Mutating a minibinder against a TetR-type protein

The target is an HTH tetR-type domain-containing protein from Methanobacterium.

Target sequence: MTDKTEQKILGAALKIFSEEGFKGATTRVIAQESGFSELTLFRKFETKENLFNSVLIKNRGDILEELDSMLVDKGFEDNKWFLETLIKNLAALTENNFEFVHILVYSKRQIAGDILMEIISHISQYIERVSPEKYTDSQVFALNIFSFVYFVVFDKNRRNFFDCDKAINEFIDHSVKCCNIS

Starting binder: MKEEKDFEEAKSELSDEQKKILNNALSRYMDGQITLAEFVDVFKKVDKARKLAKYLFPDYPGIDDLLD

Co-folded model of the target and the binder:
């Protein structure tokens, strides 16, 4: 159901949960950010936990759709070209969805962990299917790529201690060298 | 609808202080600081709030006893 009020509340909740965490976020602050009353939030979601789960379920759908649209087989015959495309696409995906990805990484709740592993599994399956080089454990490789990309994008958004472009390029170069070790 | 109009009318009968008490309880319930039973109990104790409880918690056991 496309409820404009619900979408505005989910957007506000995404922002506040990302900034404050589940425990630190209050429905009063989320309501204030959304422009609606806490009673409106109660009638639609009943509890903060239900609101949090609804935020995660909606954003899961959105990010998986975006992920599938960028994980295409371009006929990669060169592993450096493959890794450059993959890593830069994942950096863009993470930047476009930073609030959501940040929640997935830091939340202790089972649903967040399940979604995170689902995203990593999609990346792993893509590597197995499309990569010109074979990997001993594509799941671990996908985890390594995701972890690096997340940290660089996090740094770009919060601390800016590192040159993001330089870090990504160096990671690509190291990943090309390391994949030749099977 | 008729339920929404009746709800708004019942809510308008509350003083600003009574609304503040109920809104605080709502926040605490939604945030998990009090149970549903504790939240409903606030409506029993706030004058004129019992009518609102039936609209908000129609399926709560014993809710009809709050109207008396």
């Amino acid at each position: 159901m496309t409820d404009k009020t619900e979408q505005k509340i989910l957007g506000a909740a995404l922002k506040i949960f990302s900034e404050e965490g589940f425990k630190g976020a209050t429905t009063r602050v989320i309501a204030q950010e959304s422009g609606f009353s806490e009673l409106t939030l109660f009638r639609k979601f009943e509890t903060k936990e239900n609101l949090f789960n609804s935020v995660l379920i909606k954003n899961r759908g959105d990010i998986l759709e975006e992920l599938d649209s960028m994980l295409v087989d371009k006929g990669f015959e060169d592993n450096k070209w493959f890794l450059e495309t993959l890593i830069k696409n994942l950096a863009a995906l993470t930047e476009n969805n930073f609030e959501f990805v940040h929640i997935l990484v830091y939340s202790k709740r089972q649903i967040a962990g399940d979604i995170l592993m689902e995203i990593i599994s999609h990346i792993s399956q893509y590597i197995e299917r499309v990569s010109p080089e074979k990997y001993t454990d594509s799941q671990v490789f996908a985890l390594n790529i995701f972890s690096f990309v997340y940290f660089v994008v996090f740094d770009k958004n919060r601390r800016n201690f590192f040159d993001c472009d330089k870090a990504i390029n160096e990671f690509i170069d190291h990943s090309v060298k390391c994949c030749n070790i099977s | 609808m008729k339920e929404e109009k009746d709800f708004e009318e019942a809510k308008s009968e509350l003083s600003d202080e009574q609304k503040k008490i109920l809104n605080n309880a709502l926040s605490r319930y939604m945030d998990g600081q009090i149970t549903l039973a504790e939240f409903v109990d606030v409506f029993k104790k706030v004058d004129k709030a019992r009518k609102l409880a039936k609209y908000l918690f129609p399926d709560y056991p014993g809710i009809d006893d709050l109207l008396d």

All structures and effects on binding described here are computed, not measured in an experiment.

Q: Would Lys11Arg + Asn24Asp + Leu67Lys make the starting binder bind any differently?

A: Yes, more strongly in the prediction. On binder helix 2, Asn24 only grazes target Arg28, whereas the negatively charged Asp24 forms a salt bridge with it. Binder Tyr55 also gains contact with target Arg43, while Arg11 and Lys67 make no steady contact. The charge pair is a plausible cause, though it is not tested alone. This design becomes the template, the best so far, on which further mutations are made.

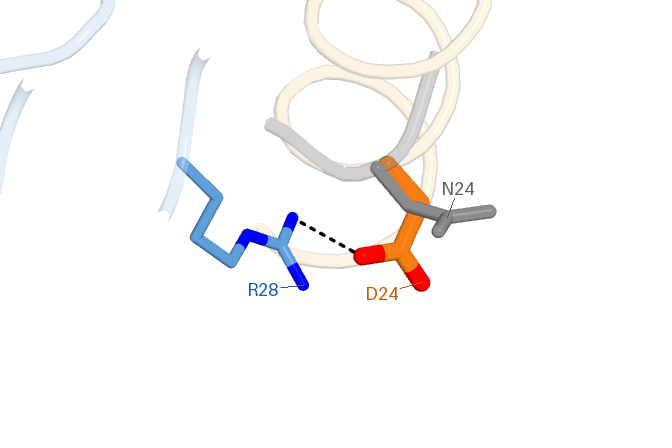
Asn24Asp is shown beside target Arg28, with the old side chain gray, the new one orange and the target blue. Here and below, any dashes link polar atoms that lie close in one sampled model; only those that persist from model to model count as bonds in the text.

Q: With Tyr29Ser + Met30Arg, is binding tightened or loosened?

A: Greatly loosened, as modelled. In the template, Tyr29 rests on target Phe42 and Thr47, and Met30 nestles among target Thr27, Leu41, Phe42, Glu46 and Thr47. The variant has no reliable pose. Shrinking the ring and putting a charge into a partly nonpolar pocket probably spoil the fit.

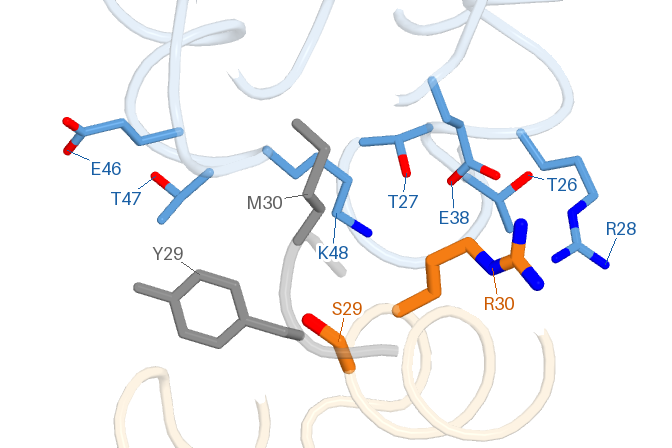
Tyr29Ser + Met30Arg is laid onto the earlier pose, near target Thr27, Glu46, Thr47 and Lys48.

Q: Is binding lower or higher after Ser27Ala + Tyr55Phe + Phe57Ala?

A: Lower, by prediction. Ala27 touches target Thr27 but lacks the hydroxyl that hydrogen-bonds to target Glu38. Phe55 loses the tyrosine's hold on target Arg43, and Ala57 no longer reaches target Phe42. Any of these losses could matter, and new contacts from binder helix 1 apparently do not compensate.

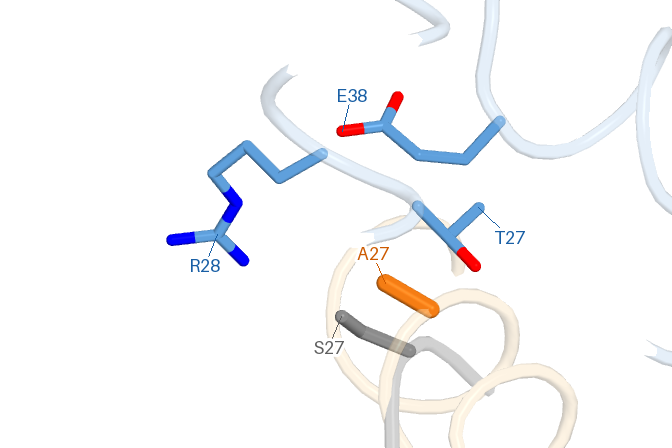
Ser27Ala is shown with target Thr27, Arg28 and Glu38.

Q: Claim: Gly32Asn + Lys48Glu makes a better binder than the template. Agree or disagree?

A: Disagree; it is predicted to bind far worse. Neither binder position has a steady target contact in the template, and the variant cannot be placed with confidence, so contacts do not explain this. The loop may need glycine's backbone freedom, or the charge reversal may unsettle helix 4.

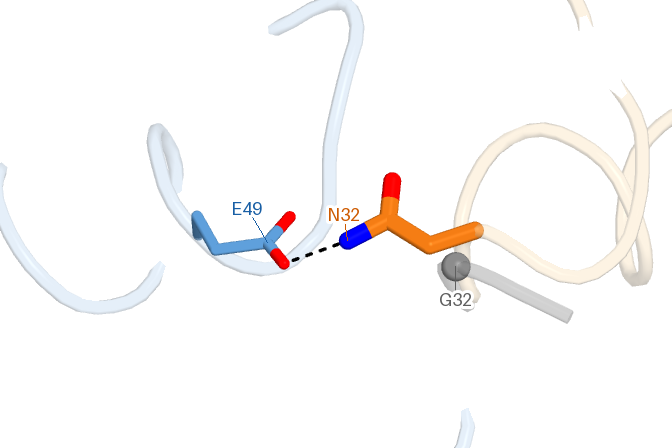
Gly32Asn is shown with target Glu49.

Q: Would Tyr29Asp + Asp31Glu bind any differently from the template?

A: Yes, far more weakly in the model, with no dependable pose. The template's Asp31 lies against target Thr26 and hydrogen-bonds to the backbone and side chain of target Thr27. Glutamate keeps the charge but may be too long for that arrangement, while Asp29 puts a charge where a ring meets target Phe42.

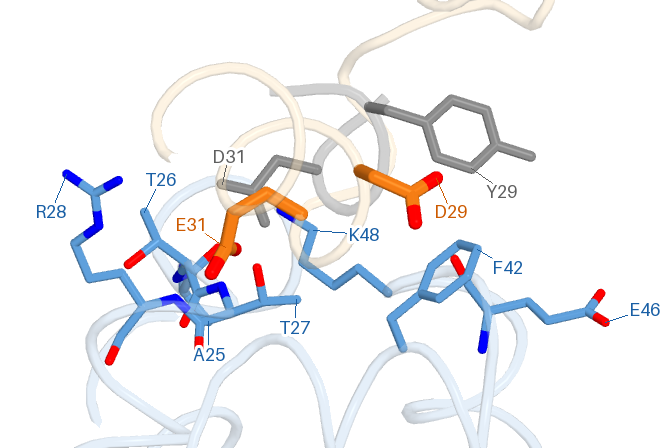
Tyr29Asp + Asp31Glu is laid onto the earlier pose, near target Thr26, Thr27 and Phe42.

Q: With Leu26Glu + Ser27Ala + Tyr29Phe, is binding tightened or loosened?

A: Sharply loosened, by the look of the prediction, and no clear pose emerges. The template's Leu26 sits against target Glu38 and Phe42, so a glutamate would face a like charge and a nonpolar ring. That seems unfavorable, but the hydroxyls lost at binder positions 27 and 29 may also count.

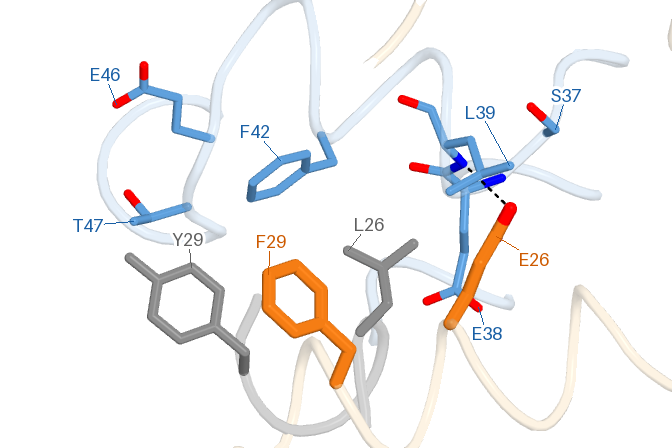
Leu26Glu and Tyr29Phe are shown with target Glu38, Leu39, Phe42 and Thr47.

Q: Is binding lower or higher after Asp24Asn + Ala25Phe + Tyr29Phe?

A: Lower, as computed. Asn24 trades the salt bridge with target Arg28 for a hydrogen bond. Phe29 stays on target Phe42 but leaves Thr47, and binder position 25 makes no steady contact either way. The missing charge and hydroxyl are both plausible causes.

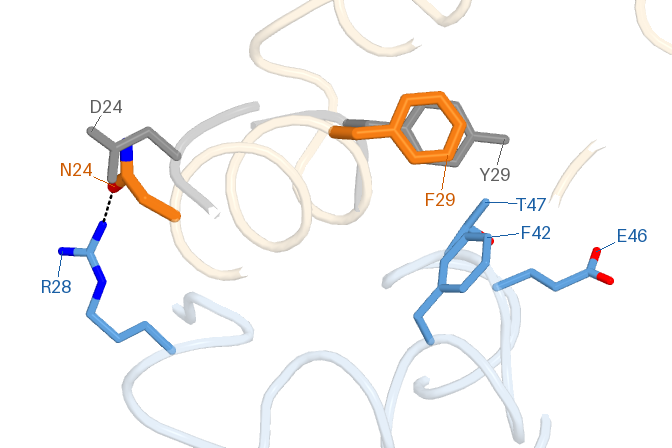
Asp24Asn and Tyr29Phe are shown with target Arg28, Phe42, Glu46 and Thr47.

Q: Claim: Phe7Tyr + Asn23Gly + Asp64Glu improves on the template. Agree or disagree?

A: Agree, it is predicted to bind better. Asn23 only brushes target Arg28, while Gly23 hydrogen-bonds to it through the backbone, perhaps because removing the side chain makes room. Tyr7 keeps the old ring's contact with target Leu39, which binder Tyr55 now also meets. Position 64 stays off the interface. All three mutations enter the template.

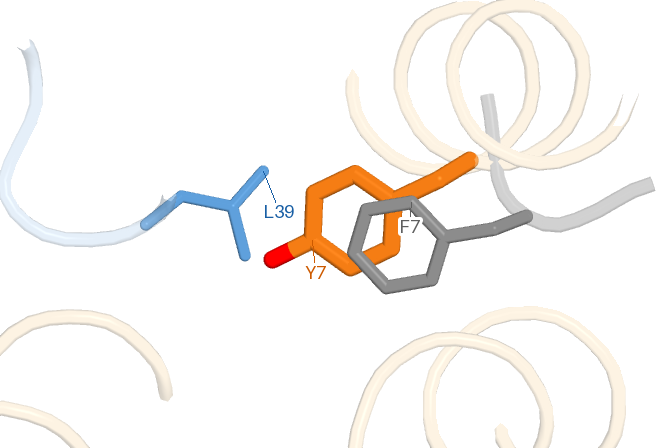
Phe7Tyr is shown with target Leu39.

Q: Would Glu4Asp + Lys20Glu change how the template binds?

A: Yes, it is expected to bind more weakly. Neither original residue holds the target steadily. Asp4 merely grazes target Leu39, Glu20 finds no lasting partner, and the bond from binder Gly23 to target Arg28 disappears, which may account for the decline.

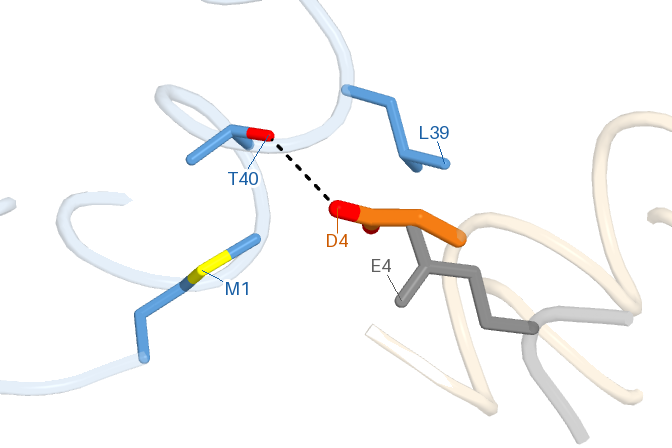
Glu4Asp is shown with target Met1, Leu39 and Thr40.

Q: With Glu8Ile + Asp24Glu, is binding tightened or loosened?

A: Loosened, according to the model. Binder position 8 has no steady contact before or after. Glu24 loses the salt bridge to target Arg28 despite keeping the charge, and binder Gly23 lets go of that arginine too. Side-chain length seems to matter at position 24.

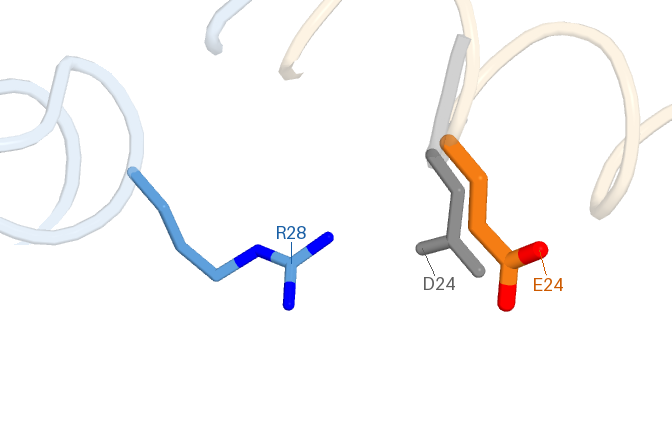
Asp24Glu is shown with target Arg28.

Q: Is binding lower or higher after Asp24Pro + Phe39Tyr?

A: Much lower in the prediction, with no trustworthy pose. Proline cannot replace the salt bridge to target Arg28 and may distort helix 2. Binder Phe39, on helix 3, has no steady target contact in the template, but an added hydroxyl could disturb the binder's own packing.

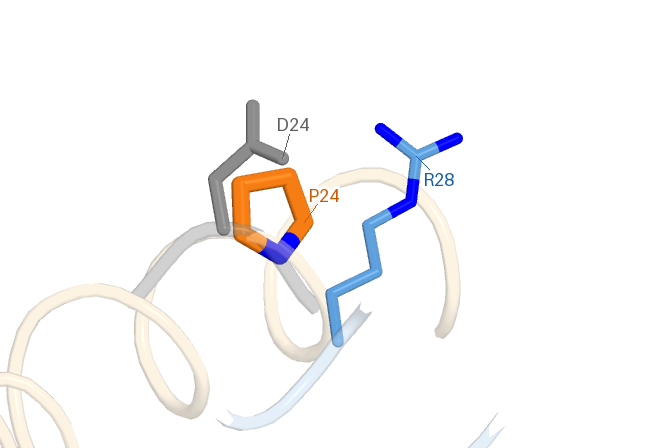
Asp24Pro is shown with target Arg28.

Q: Claim: Glu4Asp + Lys20Glu + Gln33Asn binds better than the template. Agree or disagree?

A: Disagree; its computed binding is worse. At previously unengaged positions, Asp4 and Glu20 form salt bridges with target Arg43 and Arg28 respectively, while position 33 remains free. However, binder Gly23 loses target Arg28 and binder Tyr55 loses target Leu39. New salt bridges need not bring a net gain.

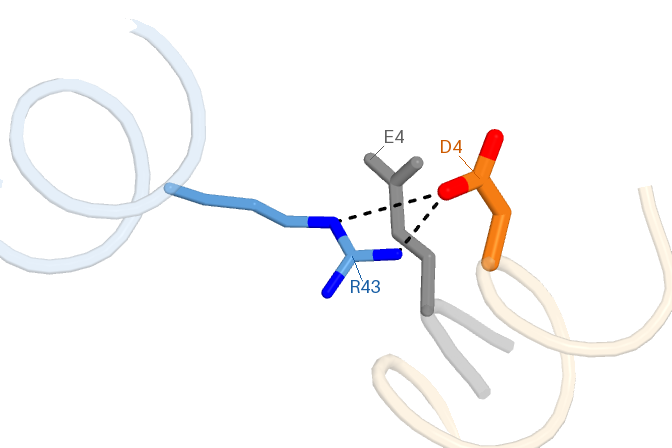
Glu4Asp is shown with target Arg43, the old binder laid onto the new pose.

Q: Would Glu4Asp + Ala10Leu + Lys20Glu bind any differently from the template?

A: Yes, much more weakly, as predicted. The same salt bridges form and the same contacts go, and binder Ser27 switches from target Glu38 to Thr27. Only Ala10Leu separates this design from the milder setback of Glu4Asp + Lys20Glu. Position 10 has no steady target contact either way, so leucine's bulk may act by shifting the binder's helices.

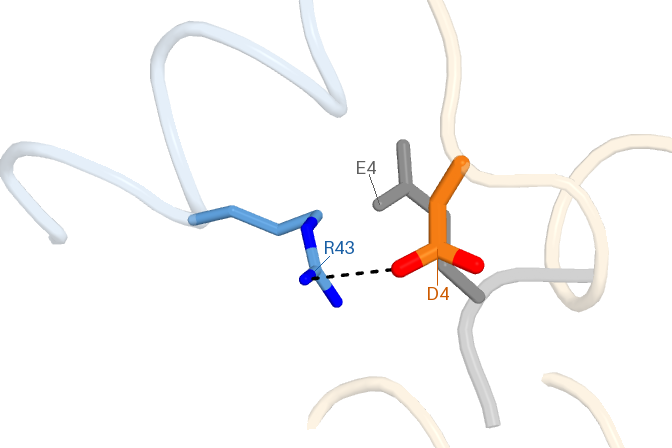
Glu4Asp appears beside target Arg43, with the old binder overlaid on the new pose.

Q: With Ser27Val + Met30Ile, is binding tightened or loosened?

A: Severely loosened in the model, which settles on no pose. Valine cannot make serine's hydrogen bond to target Glu38. Isoleucine is nonpolar like methionine but shorter and branched, and may fit poorly beside target Leu41 and Phe42.

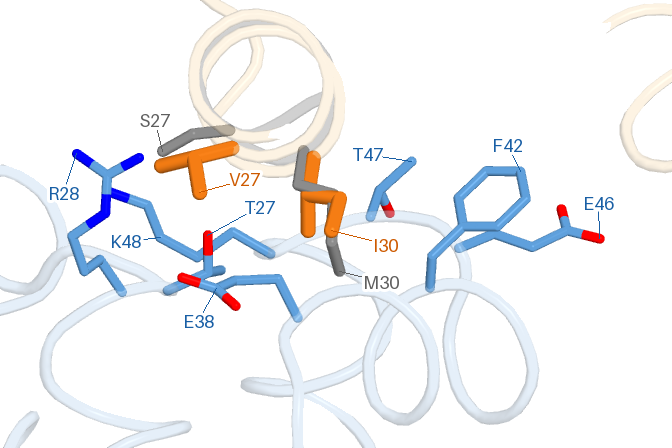
Ser27Val + Met30Ile is shown with target Thr27, Glu38, Phe42 and Lys48.

Q: Is binding lower or higher after Glu8Val + Leu26Tyr?

A: Far lower, by computation, and the pose is uncertain. The template's Glu8 has no steady contact, so suspicion falls on position 26, where tyrosine may be too large for leucine's place against target Glu38 and Phe42.

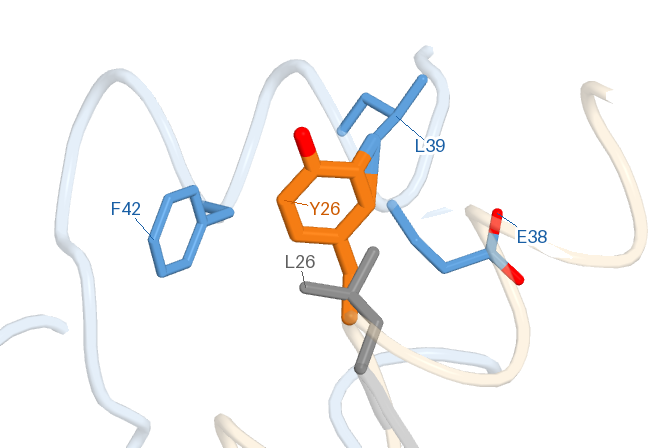
Leu26Tyr is shown with target Glu38, Leu39 and Phe42.

Q: Claim: Lys20Glu + Phe39Leu makes a better binder than the template. Agree or disagree?

A: Agree, it is predicted to bind far better. Neither old residue has a steady contact; now Glu20 forms a salt bridge with target Arg28, and binder Leu39 brushes target Phe42. Binder Tyr7 gains target Arg43, and binder Arg11 and Leu26 gain target Leu39, although the hydrogen bonds from Gly23 to target Arg28 and Ser27 to target Glu38 go. The Glu20 bridge also occurs in losing designs, so Phe39Leu or keeping Glu4 may make the difference. Both mutations join the template.

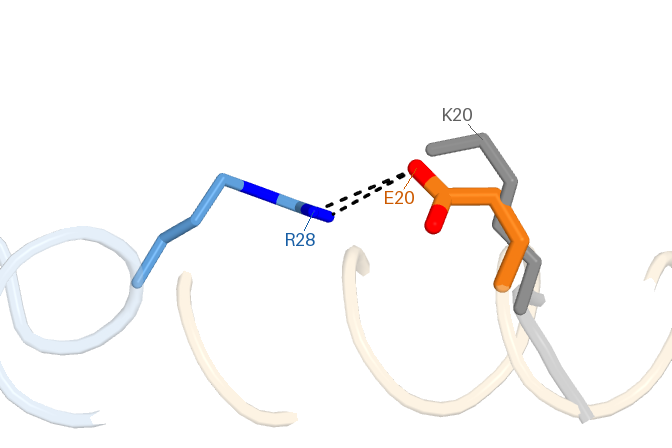
Lys20Glu is shown with target Arg28, the old binder laid onto the new pose.

Q: Would Leu22Val + Tyr55Met change how the template binds?

A: Yes, it binds more strongly as modelled. Neither position contacts the target steadily in the template or the variant, so the effect appears indirect. Binder Glu8 gains hydrogen bonds to target Ser37 and Thr40, and binder Arg11 meets that serine, while binder Leu56 leaves target Arg43. Repacking may seat helix 1 better. This design becomes the template.

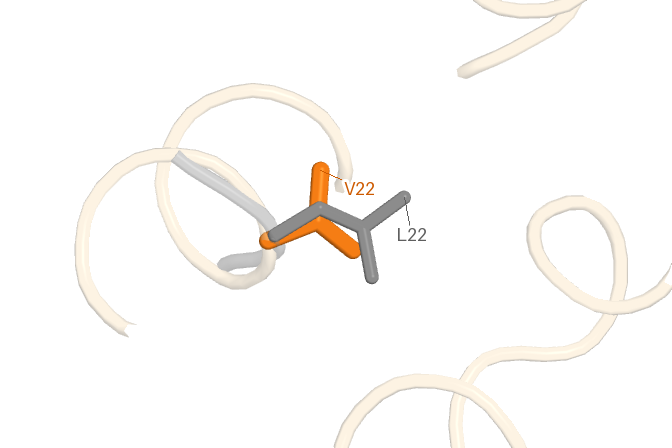
Leu22Val is shown, with no target residue close enough to draw.

Q: With Glu4Asn + Tyr7Val + Asp31Pro, is binding tightened or loosened?

A: Greatly loosened, the prediction suggests. Pro31 gives up aspartate's hold on target Thr26 and Thr27 and only skims target Lys48, and binder Ser27 loses its hydrogen bonds to target Thr27 and Arg28. Val7 loses the ring's contact with target Arg43, while position 4 remains marginal. The broken polar network is a likely cause, though it is not isolated.

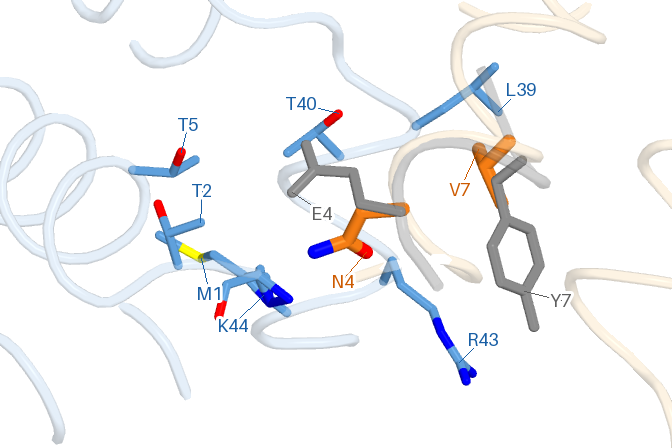
Glu4Asn and Tyr7Val are shown with target Leu39, Thr40, Arg43 and Lys44.

The best design overall is the template reached with Leu22Val + Tyr55Met, predicted to bind far better than the start. It carries Phe7Tyr + Lys11Arg + Lys20Glu + Leu22Val + Asn23Gly + Asn24Asp + Phe39Leu + Tyr55Met + Asp64Glu + Leu67Lys.

Final binder: MKEEKDYEEARSELSDEQKEIVGDALSRYMDGQITLAELVDVFKKVDKARKLAKMLFPDYPGIEDLKD

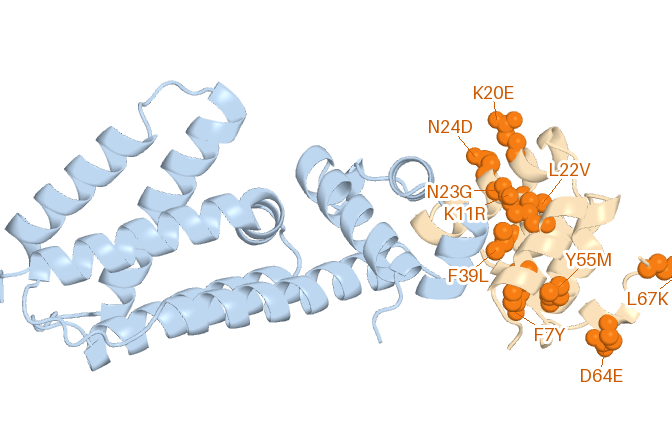
The whole final complex shows the target in pale blue and the binder in pale orange, with side chains that differ from the start as orange spheres.

The predictions favor a binder that covers target Phe42 and its neighbors with well-fitted nonpolar side chains. Helix 2 carries most of the interface, with a medium-sized Leu26, an aromatic Tyr29 and a flexible, unbranched Met30, whose backbone also hydrogen-bonds to that of target Lys48. Binder Leu39, Leu56 and Phe57 complete the patch.

Beside it, they favor short polar residues: Asp24 to pair with target Arg28, and Ser27 and Asp31 to hydrogen-bond around target Thr27. Glu20 is retained, although its salt bridge is not among the final design's steady contacts. Helix 1 adds an aromatic Tyr7 against target Arg43, an acidic Glu8 bonded to target Ser37 and Thr40, and the long Arg11 across target Ser37 and Leu39.

Designs fare poorly with charge or extra bulk at binder position 26, a small polar residue at 29, charge or branching at 30, no hydroxyl at 27, or glutamate or proline at 24 or 31. These mutations come in combinations, so each warning is an inference. Positions without target contacts also deserve care: the predictions disfavor leucine at 10 and favor Val22 together with Met55.